The binder covers a mostly helical surface on a histidine kinase from Flavobacteriaceae, where two stretches of the target chain present aromatic and aliphatic side chains among polar and charged ones.

The target sequence, possibly a single domain of the protein: MENNHTTLSRPRKIEKLHWHIQHWKSDLQFLEDEIIFVEQLLNSNIFESNKSGMSDKLEDYLTRLATFNDRKTKVRLLISKHENQLGTVMESTNDNVITDFHHRHDDLELEVLDCTDNFKSLKAEIFNFVSGILKNRKSNTD

The starting design, a 66-residue minibinder: MESEESEKEISRRKKKIDEKIERGFRSGEDDDDVLRFLLRIALDSDREIGRFILKFLAKLFRRIQR

A model of the two together, with the target as the first chain:
């Protein structure tokens, strides 16, 4: 609810907020790198000899991945805006400004966690799907 | 992030994964088998191991695309 913020000195509270923001930026960069790999995987020649219902499943995954990428981009922009606003908070003596920033910080933290968790689920679906195709290729050809 | 004990465990896991991958490349192990191994570890791994694995996934994937 609030207690950690009221027990820390102002410089330490600011340092903690800055640390969270840098951590979120790092997490989003990793997601960006993962999305690039997953897109390459789904468009790969692993699926070249598959002419039937596999096409619909691949289109579904690519669409869901694109929708997720749009969400990730919006979250990255929110983090950037939030980081810029931290500078204003550091110079403010208005308690309402500081309190409002902390509330937005907590909300953004949850949004980052939900974003990373949603991708984890989609990644698991795709990796399990591809792994099964690779296993069946080896089994069927020999 | 994590404590020093977790950091040491992550480093050990990275080293083990790297050794298995290097053996696969040297011995001519089937690229499909190495890819399945990496995909499985990426699913079971935390963020730090996942970052490490992604580097090898990208490298292996280029080989498969030939």
């Amino acid at each position: 609810m609030e207690n950690n913020h009221t027990t820390l000195s102002r410089p330490r509270k600011i340092e903690k907020l800055h640390w969270h923001i840098q951590h979120w930026k790092s997490d989003l960069q990793f997601l960006e790198d993962e999305i690039i790999f997953v897109e390459q995987l789904l468009n790969s020649n692993i699926f070249e000899s598959n002419k039937s219902g596999m096409s619909d499943k691949l289109e579904d995954y690519l669409t869901r991945l694109a929708t997720f990428n749009d969400r990730k981009t919006k979250v990255r922009l929110l983090i950037s805006k939030h980081e810029n606003q931290l500078g204003t908070v550091m110079e403010s003596t208005n308690d309402n400004v500081i309190t409002d920033f902390h509330h937005r910080h907590d909300d953004l933290e949850l949004e980052v966690l939900d974003c990373t968790d949603n991708f984890k689920s989609l990644k698991a679906e795709i990796f399990n799907f591809v792994s099964g195709i690779l296993k069946n290729r080896k089994s069927n050809t020999d | 992030m994590e404590s020093e004990e977790s950091e040491k465990e992550i480093s050990r896991r990275k080293k083990k994964i790297d050794e298995k991958i290097e053996r696969g490349f040297r011995s001519g192990e089937d690229d499909d088998d190495v890819l399945r191994f990496l995909l499985r570890i990426a699913l079971d791994s935390d963020r730090e191991i996942g970052r490490f694995i992604l580097k090898f996934l990208a490298k292996l994937f280029r080989r498969i695309q030939r």

Every structure and binding outcome here is a computational prediction rather than a measurement. The binder's second helix lies along target K123 to K138, and its third follows target S26 to S44.

## Step 1: L39M, L60M

At first look, L39M with L60M seems to help predicted binding, and both are kept. On helix 2, methionine 39 retains the leucine's contacts with target F127 and V130 but trades F37 for S131, to which binder R36 gains a hydrogen bond. Its flexibility may improve the fit. Binder position 60 has no consistent contact, but the substitutions are not tested apart.

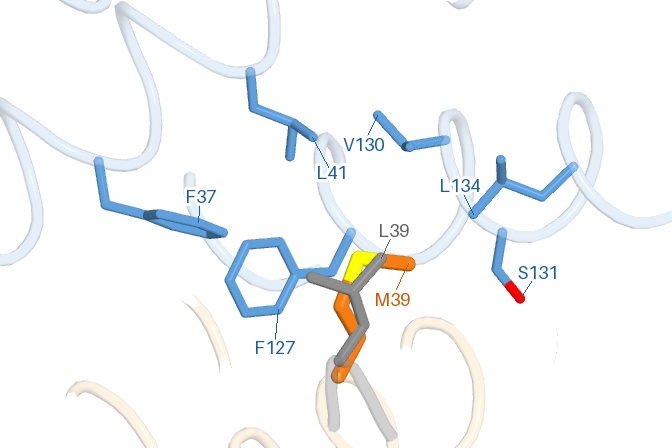
L39M, with the old side chain gray, the new one orange, and target residues including F37, F127, V130 and S131 blue. Throughout, dashed lines are the polar contacts of just the one model drawn; the text goes by what most predictions agree on, which may be fewer bonds.

## Step 2: D30T, D33T, R36Y, M39Q

It would seem that D30T, D33T, R36Y and M39Q leave predicted affinity far lower, so they are dropped. The variant cannot be placed reliably. Losing binder D33's salt bridge to target K138 and putting a polar amide against target F127 are plausible costs.

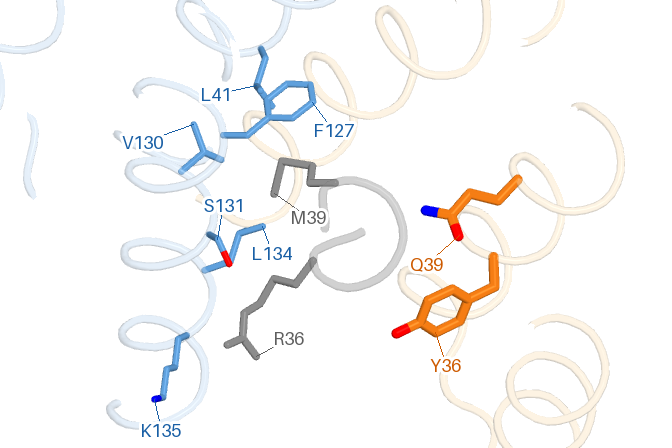
R36Y and M39Q, laid onto the earlier pose, near target F127, S131 and L134.

## Step 3: A58N, F61L

For A58N with F61L, the prediction is a gain of affinity, and both carry forward. On helix 3, leucine 61 still meets target F37, Q40 and L41, though no longer S44, while N58 only grazes target F37 and Q40. Leucine may fit more comfortably than a ring, but the contacts do not clearly explain the gain.

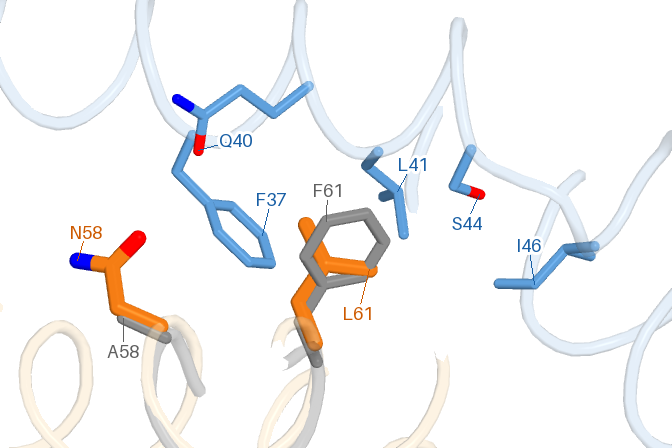
F61L and A58N beside target F37, Q40, L41 and S44.

## Step 4: L35Q, L57H

The L35Q, L57H variant is predicted to bind much more weakly than the running best and is discarded. Binder position 35 still touches target L134, and position 57 target F37, although binder R36 loses its hydrogen bond to the backbone of target S131. Polar groups probably pay to shed water against these hydrophobic partners.

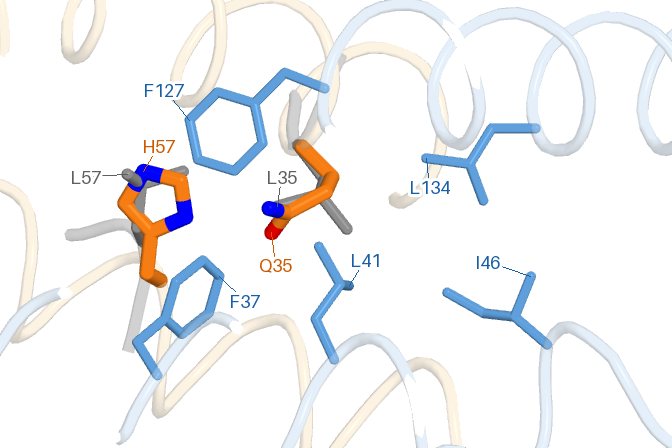
L35Q and L57H with target F37 and L134.

## Step 5: I10V, A42S

Computed affinity after I10V and A42S is essentially unchanged, and neither is kept. Binder position 10 makes no lasting contact. On helix 2, serine 42 hydrogen-bonds to target K123, which alanine only brushed, without evident benefit.

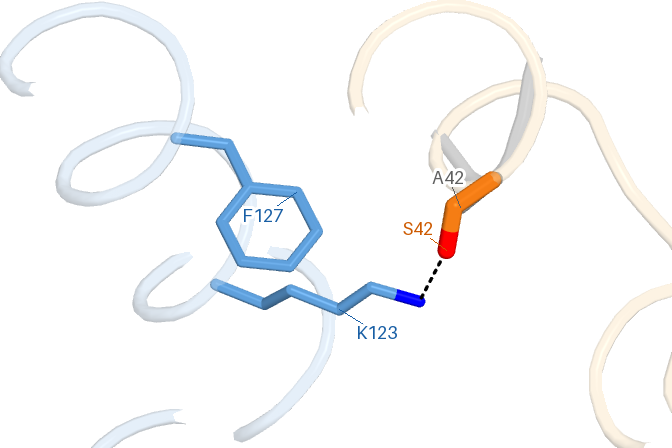
A42S next to target K123 and F127.

## Step 6: E4D, Q65N

Once E4D and Q65N are made, the modelled interaction stays about as strong, so the running best stands. Binder position 4 remains off the interface. Near the binder's C terminus, N65 keeps contact with target S44 and adds hydrogen bonds to target N45, perhaps merely replacing bonds to water.

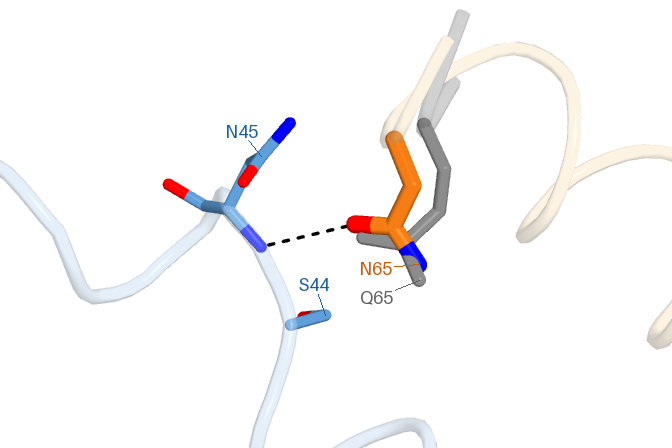
Q65N alongside target S44 and N45.

## Step 7: D32T, R51S, L54F, L61F

Together, D32T, R51S, L54F and L61F seem to hurt predicted binding and are set aside. Threonine 32 loses the salt bridge to target R137, and the short serine 51 loses the hydrogen bonds to target S26. Both phenylalanines retain the leucines' partners, so the polar losses are the more visible explanation.

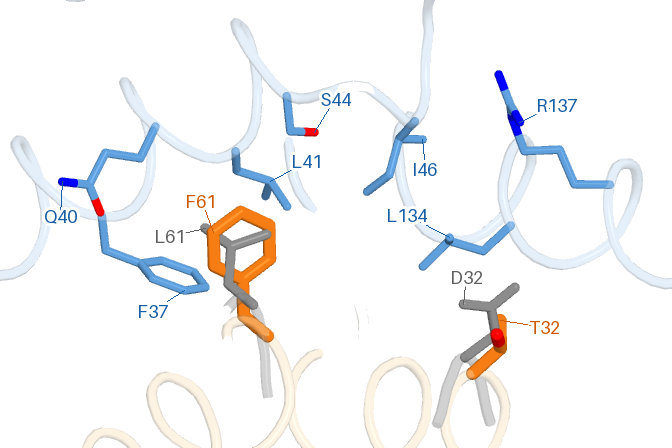
L61F and D32T with target F37, S44, L134 and R137.

## Step 8: G50Q, L61V

G50Q and L61V appear to leave computed affinity about where it was, and are not adopted. On helix 3, glutamine 50 rests on target F30 and bonds to target K123, while the smaller valine 61 loses target L41. Binder R47 switches its salt bridge from target D27 to E34. Gains and losses may cancel.

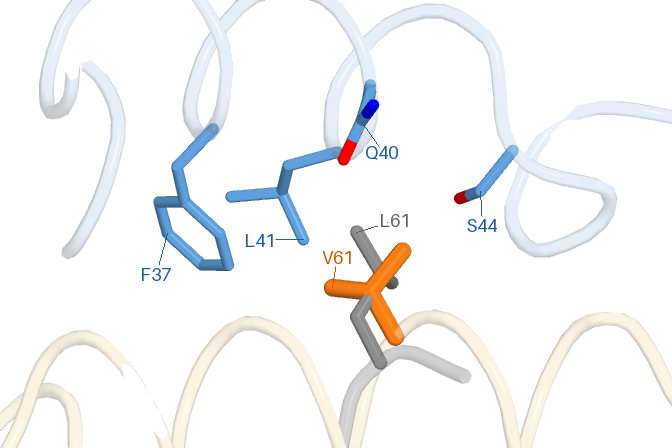
L61V near target F37, Q40 and L41.

## Step 9: K14A, S27N, R47E, Q65N

The predicted outcome of K14A, S27N, R47E and Q65N is higher affinity, making this the running best. At the start of helix 3, glutamate 47 contacts target F30 but replaces a salt bridge to target D27 with a nearby like charge. Binder N65 repeats the bonds that brought no clear gain in step 6, and positions 14 and 27 are off the interface. The contacts leave this result unexplained.

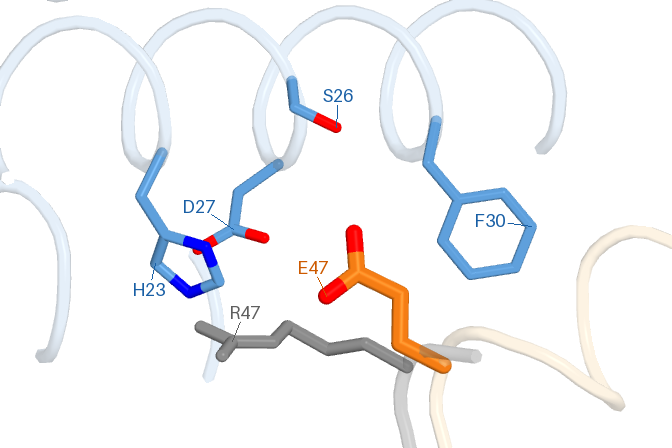
R47E beside target S26, D27 and F30.

## Step 10: D30S, A42S, D46G, F56H

The D30S, A42S, D46G, F56H variant is predicted to bind more strongly than the running best and replaces it. Serine 42 now bonds to target K123 through both side chain and backbone, and binder E47 gains a hydrogen bond to target S26. The other new residues make no persistent contact. Since A42S brought no gain in step 5, the loop substitutions at 30 and 46 may help the helices settle.

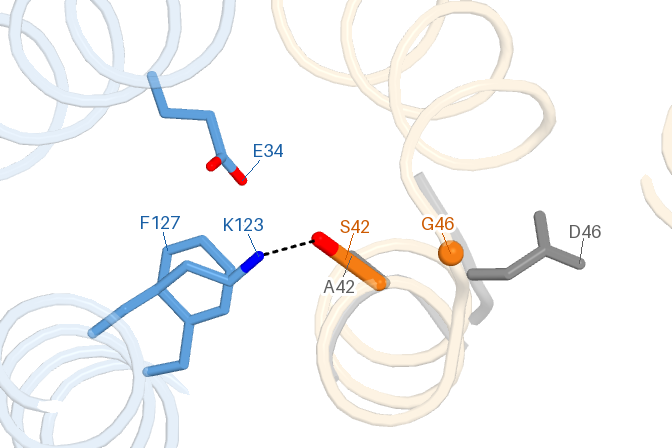
A42S and D46G with target E34, K123 and F127.

## Step 11: D32E, M39R

Predicted affinity after D32E and M39R is reduced, and both are dropped. Glutamate 32 preserves the salt bridge to target R137, but it and binder L35 lose target L134. Arginine 39 takes over hydrogen bonding to target S131 from binder R36, while bringing a probably unwelcome charge against target F127 and V130.

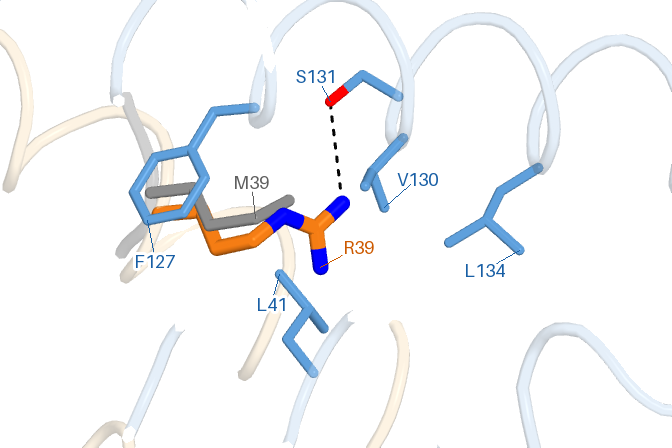
M39R among target F127, V130, S131 and L134.

## Step 12: D32S, R51K, L61F, I64F

Once D32S, R51K, L61F and I64F are made, the modelled interaction is weakened, so none is retained. Phenylalanine 64 reaches target I46, L134 and R137, but serine 32 forfeits the R137 salt bridge. Lysine 51, though still positive, loses arginine's links to target S26 and D33, suggesting that the guanidinium's geometry matters.

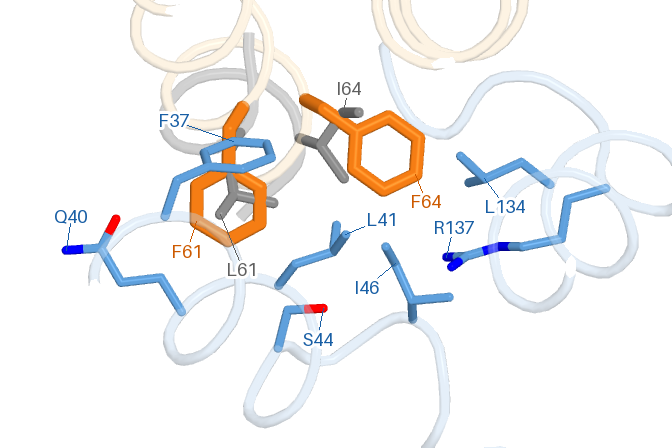
L61F and I64F with target F37, I46, L134 and R137.

## Step 13: D33E, R36D, E47R, L57Q

D33E, R36D, E47R and L57Q look roughly neutral in the prediction and are not carried forward. Glutamate 33 keeps the salt bridge to target K138, and arginine 47 regains one to target D27. Aspartate 36 gives up packing but still bonds to target S131. Glutamine 57 stays on target F37, so some polarity seems tolerable there, which casts suspicion on L35Q in step 4.

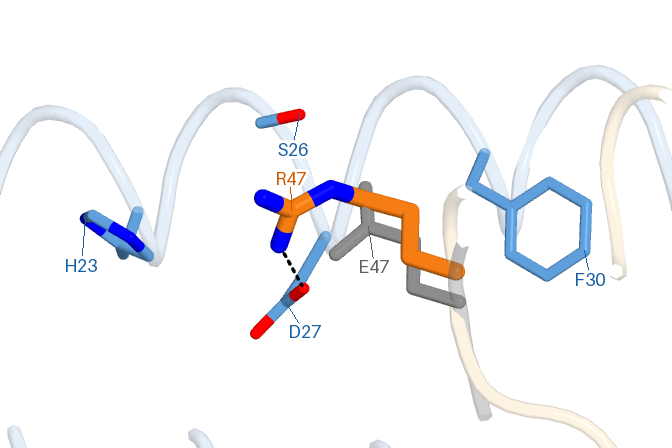
E47R near target S26, D27 and F30.

## Step 14: R36K, M39Q, L43G, L54D

It would seem that R36K, M39Q, L43G and L54D lower expected affinity sharply, and the running best stays. No trustworthy binding arrangement emerges. Glycine 43 removes a side chain covering target F127, and aspartate 54 would put an acid near target D33 and E34. Either could be costly, as could M39Q.

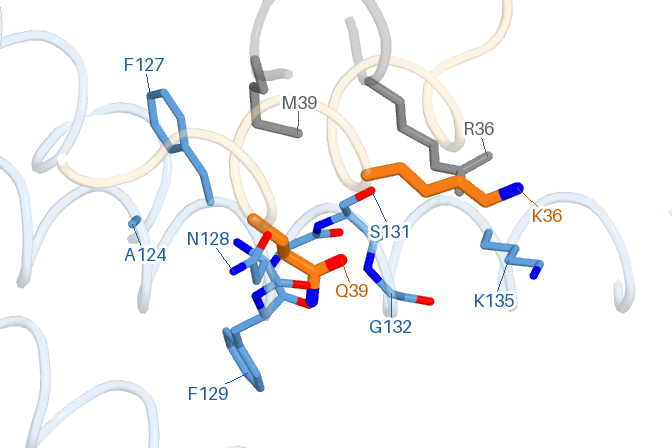
R36K and M39Q, superimposed on the earlier pose, with target F127, V130, S131 and K135.

## Step 15: D32L, E47M, R51Y, L54F

For D32L, E47M, R51Y and L54F, a loss of affinity is predicted, and the set is rejected. Packing largely survives, but leucine 32 loses the salt bridge to target R137, tyrosine 51 loses that to target D33, and neither 47 nor 51 bonds to target S26. Added hydrophobic bulk apparently fails to compensate.

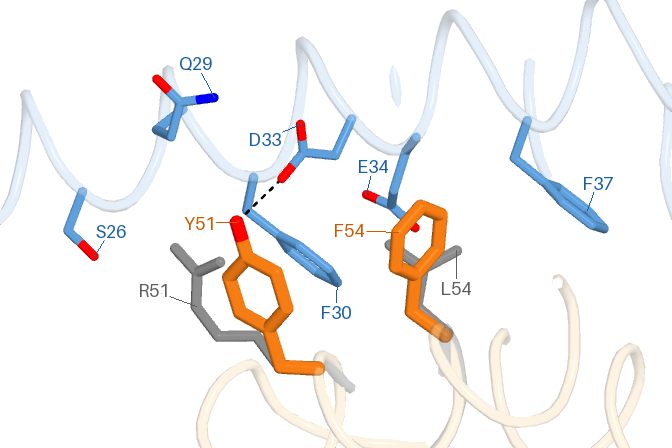
L54F and R51Y against target S26, F30, D33 and F37.

## Step 16: D32F, L35W, E47Q, L57V

The D32F, L35W, E47Q, L57V variant is computed to be a far weaker binder than the running best and is dropped. Its placement is too uncertain to read contacts. Large rings at 32 and 35 may crowd target L134, and phenylalanine cannot form a salt bridge with target R137.

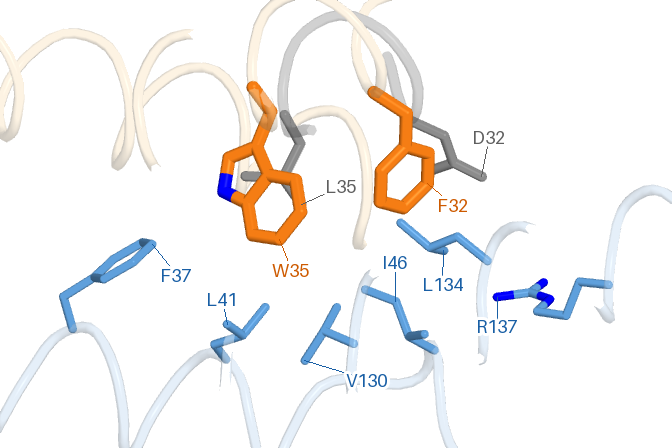
L35W and D32F with target V130, L134 and R137.

## What the target wants

The overall best is the step 10 design, which accumulates the substitutions of steps 1, 3, 9 and 10 and is predicted to bind far better than the start, with a confidently modelled interface.

Its sequence: MESEESEKEISRRAKKIDEKIERGFRNGESDDDVLRFLMRISLDSGEEIGRFILKHLNKMLRRINR

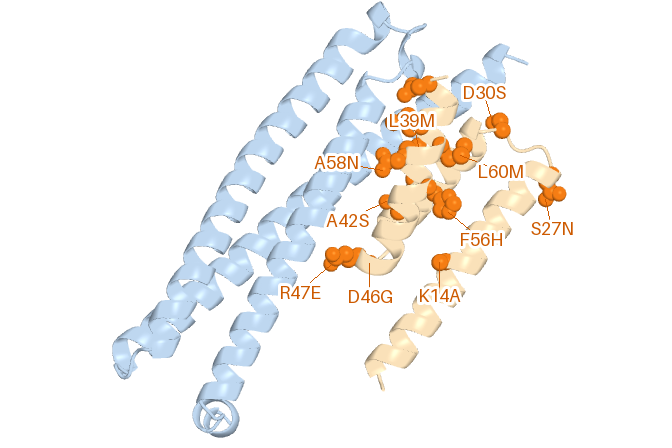
The whole final complex, with the target pale blue, the binder pale orange, and side chains that differ from the start as orange spheres.

The predictions favor medium-sized hydrophobic side chains at the binder's center: L35 on target L134, M39 and L43 on target F127, and L54 and L61 on target F37. Binder position 57 appears more forgiving.

Around this core they favor an acid at binder position 32 for target R137, an acid at 33 for target K138, and arginine at 51 for target S26 and D33. Binder R36, S42, E47 and N65 supply hydrogen bonds of less certain value.

They disfavor polar or charged residues at binder positions 35, 39 and 54, glycine at 43, and trading the polar anchors for aromatic bulk. Because substitutions always come in groups, each single-position preference remains an inference.